# Fitting a nanobody to the small subunit of a nitrite reductase

How does a binder grip a surface where exposed backbone groups, which need hydrogen-bond partners, lie among nonpolar proline, methionine and leucine side chains? That is the problem at this site on the small subunit of bacterial assimilatory nitrite reductase [NAD(P)H]. All structures and outcomes here come from computation and, though plausible, have not been checked by experiment.

Target sequence: MAEWKSICELDEIPRMGSRVVRSTSGNIAIFRTSGGEVFALRDQCPHKGGPLSQGLVHGNQVTCPLHGWKLRLDTGEAVAPDEGCTRRYPVRIDSGTVFLQL

Starting nanobody: EVQVVESGGGLVQPGGSLRLSCAASGFTFSETIIAMAWYRQAPGNQHERVAIILTGGKTQYRDSVKGRFTISRDNAKNTGYLQMNSLKSEDTAVYYCATAINDLRREGHVRNYWGQGTQVTVSS

Computed backbone of the complex, before any changes:
């Protein structure tokens, strides 16, 4: 059963950047776009496990720094011609606090 | 405060060459560049990735520029380059440099920095 868990303050996540959060099932990358939207993905590229948190955020996508694969932040799915997906975590922001549904 | 500045754009005839530079500065001692990429945007089009230097120095290119463009990086100078040869009218765009920068003192904290762009115009 997935429950909402308080993770961090919104201001701790840099715009055009990310924060990594450790969990029992692996690292989670929490991204914030230039527009201020927040997305959470497993910090593991579906190609060969590259750390998505270290990638380039552009629009609604992140480019993995290991092999250049692009993934959509809103779904965790690779952008063609890249293939596969990584786990997406639902995000809720309440009074400046970021929650994830783990 | 990190700054990223592009230079080297201009007007060139088809078949010509330009070399773009991407200078990154303003790092603290704990900040390092993870990756550098060049993007471009022509009027009415979306941004597209042109070239990227990945972790470990591996490079990738958009198919339309393979064999004509070469991305490189001088880590000692924190500067990236895009050598553009055999330029075509469809290469006309504003070119942007983007960097991903890790702060080793702030575990799990990565920021991206983008320059303001440099214009490349290929016209006879």

Residues are numbered sequentially along each chain, not by an antibody convention, and every mutation is in the binder.

Of the nanobody's three binding loops, CDR3 makes backbone hydrogen bonds from Gly108, Val110 and Asn112 to target Val20, Ser18 and Met16, respectively. CDR2 lies against the target's Pro65 to Gly68 stretch, and CDR1 reaches target Gln54 and Pro65. This design begins as the current lead, the best so far, from which each trial is made and against which it is judged.

## The loops around target Gln54, Pro65 and Val20

Trial 1. What follows from Ile34Thr in CDR1 together with Glu107Gly in CDR3?

Result: The pair is predicted to be harmless, but brings no clear gain and is not kept. Thr34 gives up isoleucine's contact with target Pro65, stays against target Gln54 and hydrogen-bonds to its backbone. The salt bridge from Glu107 to target Arg22 disappears, as does the Gly108 backbone bond. New contacts, from binder Ala35 to target Leu56 and binder His109 to target Glu12, may offset these losses.

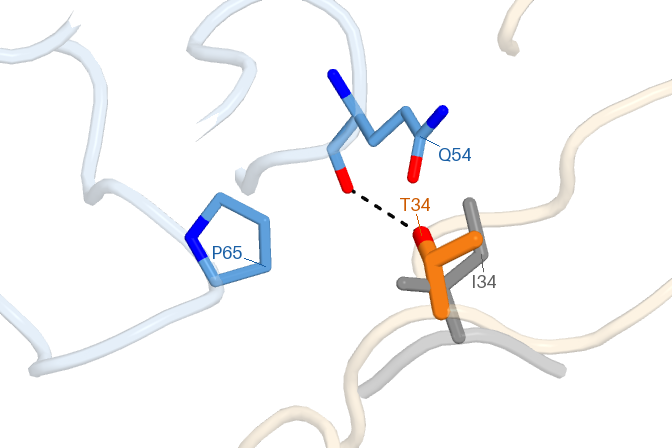
Ile34Thr beside target Gln54 and Pro65, with the old side chain gray, the new one orange and target residues blue. These views use one predicted model apiece and draw its polar contacts as dashes; the text counts only contacts that most of the models share.

Trial 2. How does the design respond to Leu54Ile in CDR2 and Gly108Asp in CDR3?

Result: Predicted affinity falls sharply. In the current lead, Leu54 rests on target Pro65, His67 and Gly68, while Gly108 pairs with target Val20. The variant cannot be placed reliably. Branching near the backbone at 54, or adding a side chain at 108, might spoil these close fits.

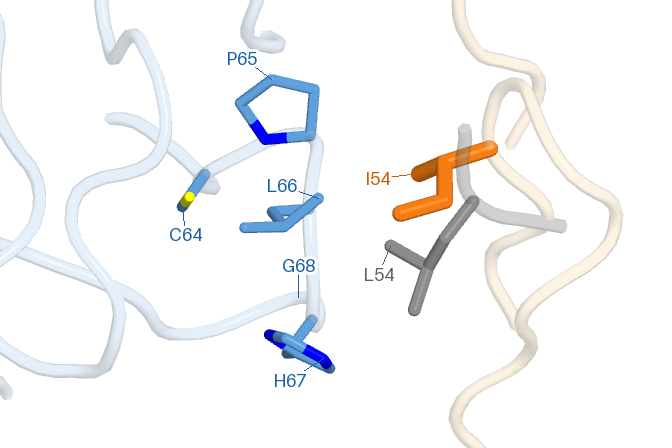
Leu54Ile with target residues Cys64 through Gly68.

Trial 3. What if the same positions receive Leu54Phe and Gly108Leu?

Result: This variant is far inferior by the score, and its binding geometry is uncertain. Charged and nonpolar replacements for Gly108 have now fared alike, suggesting a need for glycine's small size or flexibility, although position 54 changes both times.

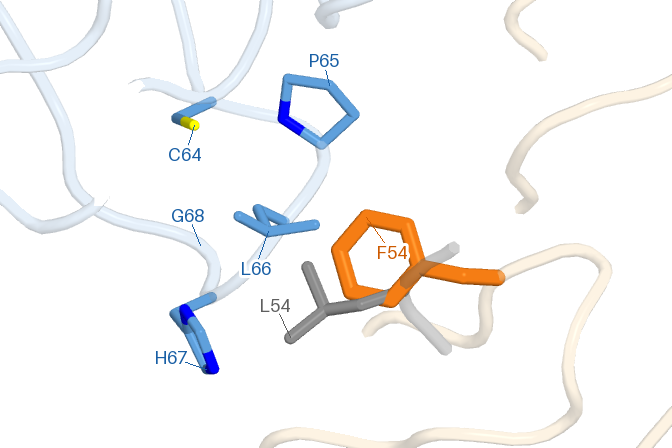
Leu54Phe near target Pro65, His67 and Gly68.

Trial 4. What is the effect of two serines, Ile34Ser in CDR1 and Ile52Ser in CDR2?

Result: They are predicted to weaken binding greatly. Ile34 normally leans on target Gln54 and Pro65, and Ile52 grazes target Leu56 and Thr63. No dependable complex emerges, but removing so much hydrocarbon could leave both loops poorly supported.

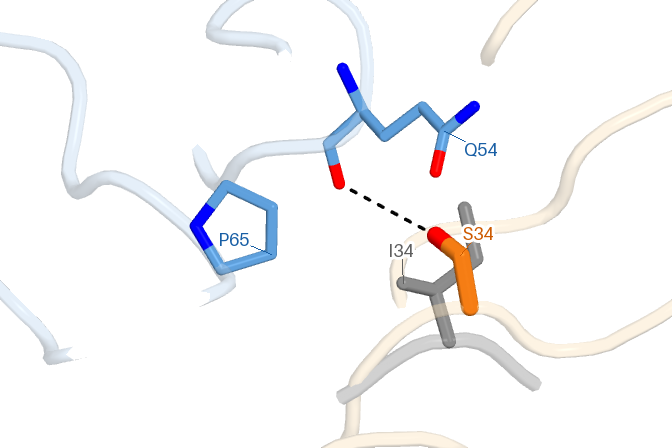
Ile34Ser next to target Gln54 and Pro65.

Trial 5. How do Ile52Met in CDR2 and Arg111Tyr in CDR3 fare?

Result: Predicted affinity decreases. Methionine replaces a branched residue that makes only light target contact, and tyrosine replaces a flexible, positive side chain lying on target Pro14. Without a trustworthy placement, the contacts cannot explain the loss.

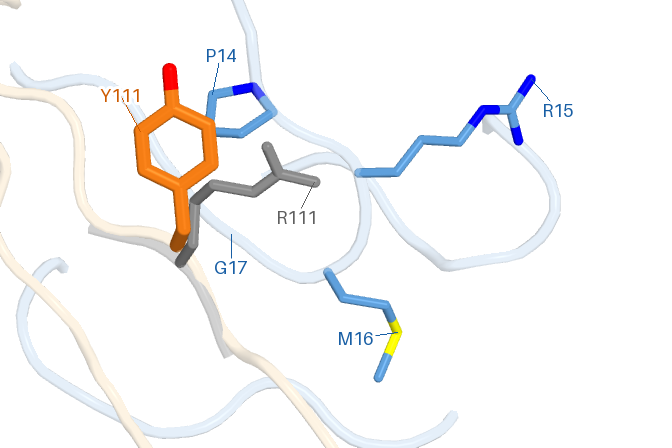
Arg111Tyr with target Pro14 through Gly17.

## The surface around target Leu56 and its neighbours

Trial 6. What happens when CDR3 takes Ala100Ile and Val110Gln?

Result: The combination is predicted to be very harmful. In the current lead, Ala100 meets target Leu56, and Val110 fits against target Ser53 and Gln54. Both replacements are larger, so crowding is a reasonable guess, though the new arrangement is unresolved.

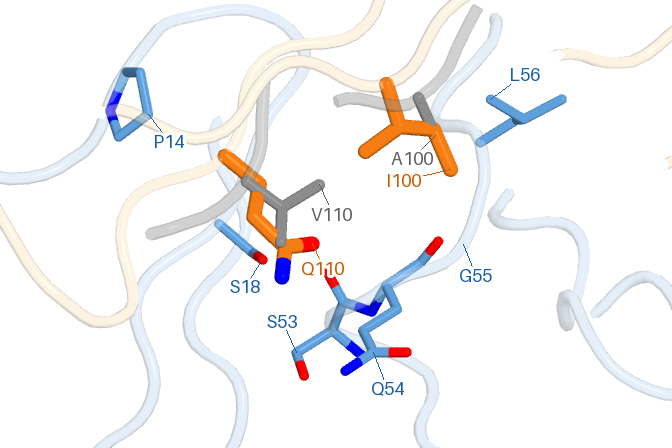
Val110Gln and Ala100Ile among target Pro14, Ser18 and Ser53 through Leu56.

Trial 7. What comes of Ile34Arg in CDR1 with Thr55Gln in CDR2?

Result: The design is inferior by the score. Arg34 hydrogen-bonds to target Gln54 but loses isoleucine's packing there and on target Pro65. Gln55 keeps the backbone-to-backbone bond with that proline while losing threonine's additional hydrogen bond to it. The new polar contact apparently does not repay these losses.

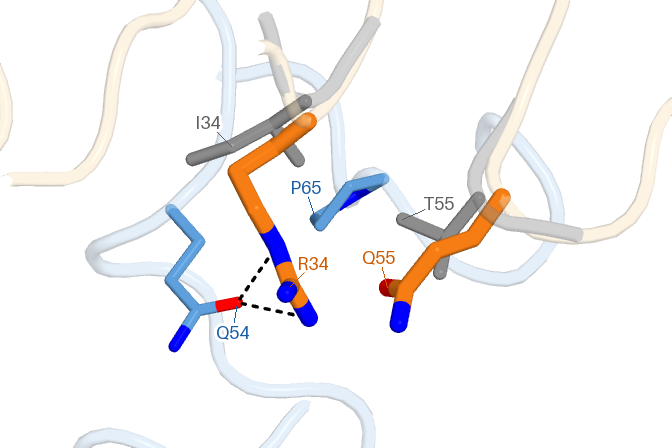
Thr55Gln and Ile34Arg beside target Gln54 and Pro65.

Trial 8. How do Ile34Phe and Leu54Pro affect the same two loops?

Result: Predicted affinity falls steeply. Both original residues touch target Pro65, and the variant finds no convincing position. Proline restricts the backbone and removes an amide hydrogen, which could distort CDR2, while phenylalanine may fit poorly in CDR1.

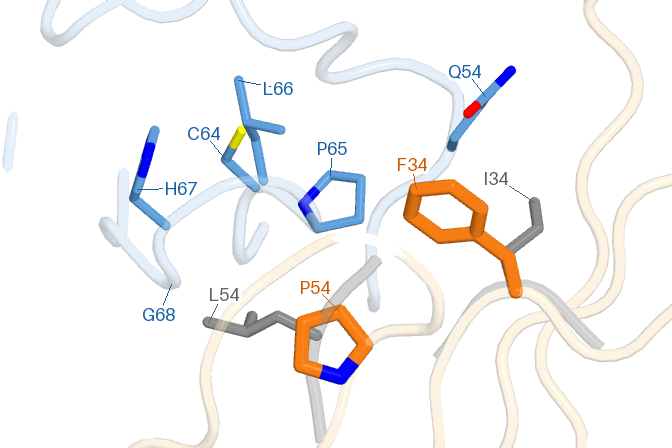
Leu54Pro and Ile34Phe, overlaid on the earlier design's pose, with target Gln54 and Cys64 through Gly68.

Trial 9. What do Ala98Ile and Gly108His do in CDR3?

Result: They are predicted to weaken binding severely. Ala98 only brushes target Leu56, whereas Gly108 bonds to the backbone of target Val20. The new contacts are uncertain. The outcome again fits a preference for glycine, though added bulk at 98 may contribute.

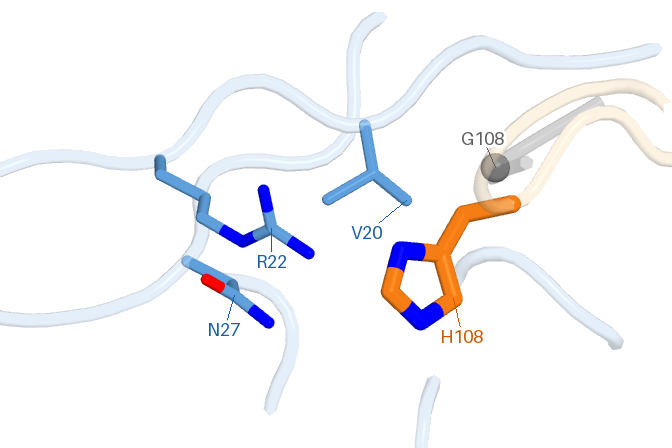
Gly108His near target Val20, Arg22 and Asn27.

Trial 10. Where does Ala37Ile in CDR1, paired with Val110Gln, leave the design?

Result: It is far inferior by the score. Ala37 sits at the fringe of target Leu56, and Val110 lies on target Ser53 and Gln54. No reliable complex is obtained. Glutamine at 110 is the common suspect here and in trial 6, but each time an alanine also grows.

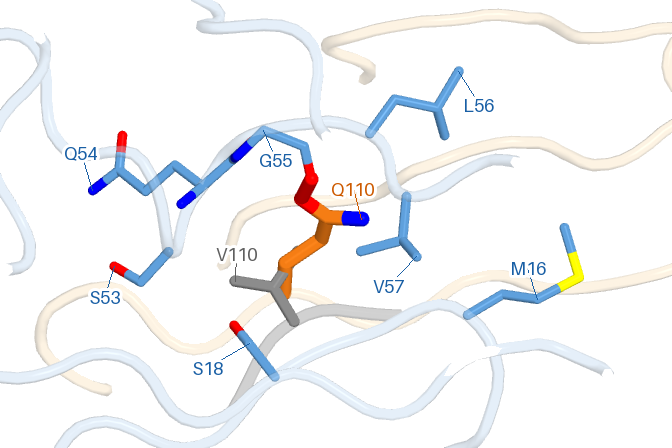
Val110Gln with target Met16, Ser18 and Ser53 through Val57.

## CDR3 along the target's Glu12 to Val20 stretch

Trial 11. What follows from Leu54Phe in CDR2 and His109Tyr in CDR3?

Result: Predicted affinity decreases. Where histidine made only glancing contact, Tyr109 lies against target Glu12 and Arg19 and hydrogen-bonds to both. Binder Tyr39 and Ala98 also gain contact with target Leu56. However, Phe54 loses target His67 and Gly68, binder Thr55 loses its backbone pairing with target Pro65, and binder Arg49 loses its bond to target Thr63. The losses around CDR2 seem to outweigh the gains.

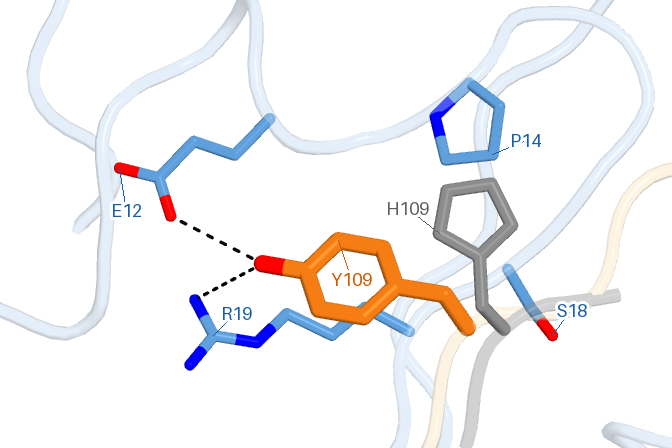
His109Tyr among target Glu12, Pro14, Ser18 and Arg19.

Trial 12. How does CDR3 respond to His109Trp and Asn112Phe?

Result: These mutations are predicted to be highly harmful. Unlike the lightly engaged His109, Asn112 nestles against target Met16 and Leu56 and hydrogen-bonds to the backbone of target Gly55 and Val57. A phenyl ring cannot replace an amide's hydrogen bonds. That is a plausible cause, although the variant's geometry is unsettled and tryptophan may share the blame.

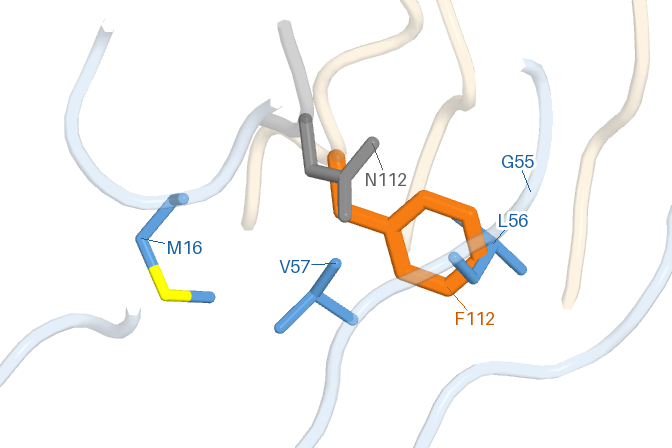
Asn112Phe, overlaid on the earlier design's pose, with target Met16, Gly55, Leu56 and Val57.

Trial 13. What is the effect of Thr55Gln in CDR2 with Arg111Asp in CDR3?

Result: Predicted affinity decreases greatly. The original Thr55 bonds to the backbone of target Pro65, and Arg111 covers target Pro14. Short, negative aspartate would probably cover a proline ring poorly, but the modelled complex is too uncertain to confirm this.

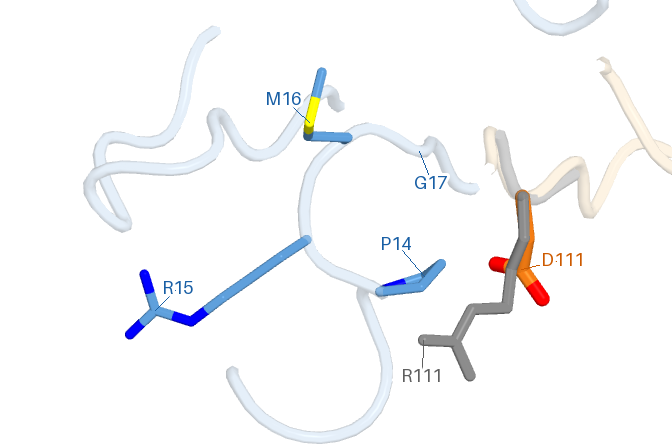
Arg111Asp beside target Pro14 through Gly17.

Trial 14. What happens with the adjacent CDR3 mutations His109Val and Val110Thr?

Result: Predicted affinity rises sharply, and this design becomes the current lead. Val109 settles on target Pro14, replacing histidine's marginal contacts. Thr110 retains the backbone bond to target Ser18 and the contact with target Gln54, and now hydrogen-bonds to the backbone of target Ser53. Threonine has nearly valine's shape, so it plausibly adds a polar partner without crowding. Both mutations are carried forward, and their contributions cannot be separated.

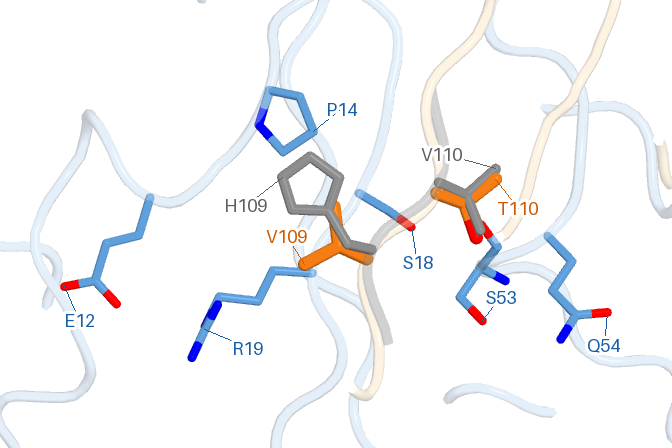
Val110Thr and His109Val with target Glu12, Pro14, Ser18, Arg19, Ser53 and Gln54.

Trial 15. How do Thr110Gln and Asn112Trp fare in this CDR3?

Result: The pair is predicted to weaken binding drastically. It replaces two compact residues that bond to the target backbone at Ser53, Gly55 and Val57, and yields no credible placement. Glutamine can form hydrogen bonds but may overshoot threonine's partner, while tryptophan is much bulkier than asparagine.

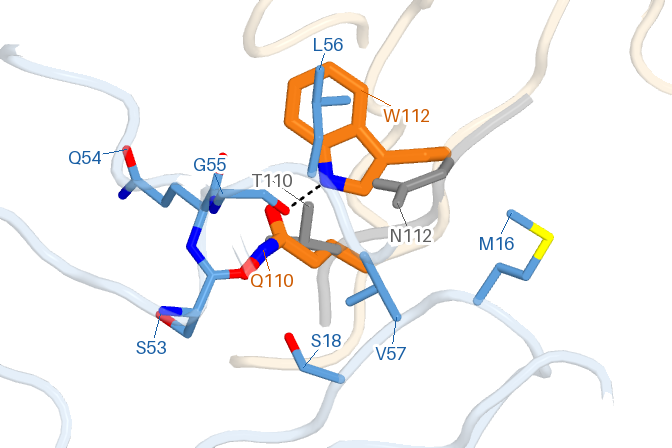
Thr110Gln and Asn112Trp among target Met16, Ser18 and Ser53 through Val57.

## The contacts at target Pro14 and Gln54

Trial 16. What comes of Glu107Asp and Arg111Tyr in CDR3?

Result: Predicted affinity falls. Glu107 has no stable partner in the current lead, whereas Asp107 forms a salt bridge with target Arg22. Tyr111 rests on target Pro14, as arginine did. These contacts do not account for the decline, though Arg111Tyr also accompanies the loss in trial 5.

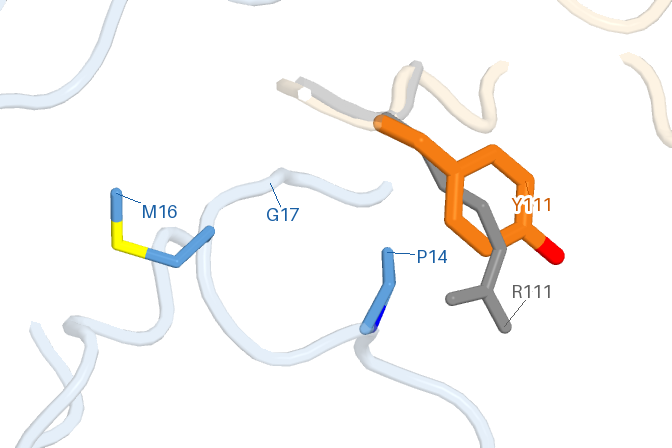
Arg111Tyr near target Pro14, Met16 and Gly17.

Trial 17. How does the design respond to Ile34Leu in CDR1 and Val109Tyr in CDR3?

Result: It is far inferior by the score. Leu34 keeps contact with target Gln54 but not Pro65, and binder Thr55 trades a hydrogen bond to that proline for packing. Tyr109 touches target Arg19 as well as Pro14. These modest shifts hardly explain so large a loss, but every tyrosine or tryptophan tried at 109 accompanies a decline.

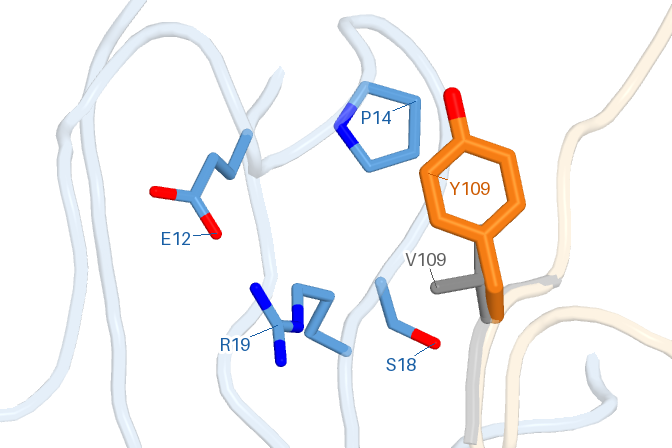
Val109Tyr with target Glu12, Pro14, Ser18 and Arg19.

Trial 18. What follows from Ile34Lys in CDR1 and Ile101Val in CDR3?

Result: The pair is predicted to strengthen binding, and both mutations join the current lead. Lys34 lies against target Gln54 without isoleucine's contact on Pro65, and position 101 has no lasting target contact before or after. Binder Ala100 gains contact with target Gly55, while binder Leu54 loses target Gly68 and binder Thr55 loses a hydrogen bond to target Pro65. The loops may settle differently, but the contacts leave the gain unexplained.

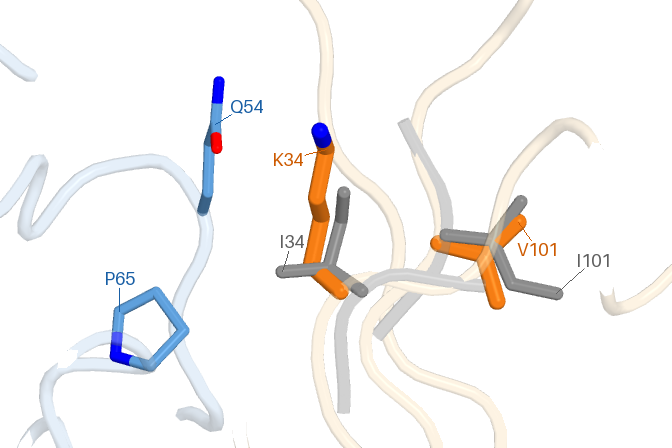
Ile34Lys and Ile101Val with target Gln54 and Pro65.

## The whole interface

The best design comes from trial 18 and carries Ile34Lys, Ile101Val, His109Val and Val110Thr. It is far superior to the starting nanobody by the score, and its interface is modelled with confidence.

Final sequence: EVQVVESGGGLVQPGGSLRLSCAASGFTFSETIKAMAWYRQAPGNQHERVAIILTGGKTQYRDSVKGRFTISRDNAKNTGYLQMNSLKSEDTAVYYCATAVNDLRREGVTRNYWGQGTQVTVSS

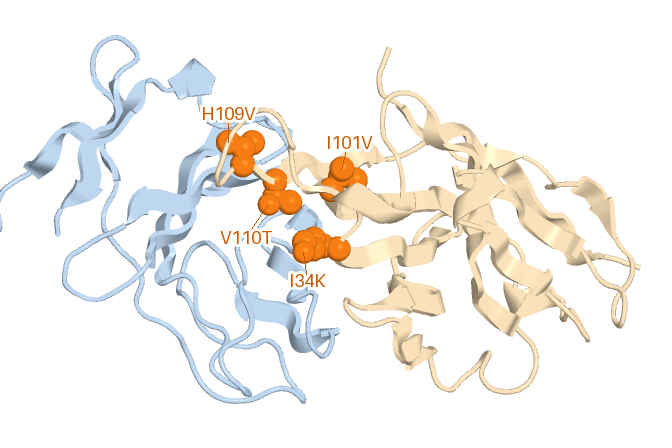
The final complex, with the target pale blue, the binder pale orange and side chains that differ from the start as orange spheres.

The predictions favor a CDR3 that pairs with the target's Met16 to Val20 strand through the backbone of binder positions 108, 110 and 112. Because mutations come in pairs, individual preferences are inferences. They point to glycine at 108, compact nonpolar valine at 109 and arginine at 111, the last two against target Pro14. Small polar side chains, threonine at 110 and asparagine at 112, suit the target's backbone from Ser53 to Val57.

Around this core, the favored binder keeps Leu54 and Thr55 against target Pro65 and a small Ala100 over target Leu56. Position 34 accepts isoleucine, threonine or lysine beside target Gln54 in the combinations tried. Binder His47 and Trp114 meet target His58, and binder Arg49 and Gln60 bond to the target backbone at Gly68 and His67, though none of these is varied.

The predictions argue against replacing Gly108, putting glutamine at 110, placing large aromatics at 109, 111 or 112, or enlarging the alanines near target Leu56. Extra contacts alone do not ensure higher predicted affinity. What the predictions favor here is a side chain that fits the available space and preserves the backbone pairing.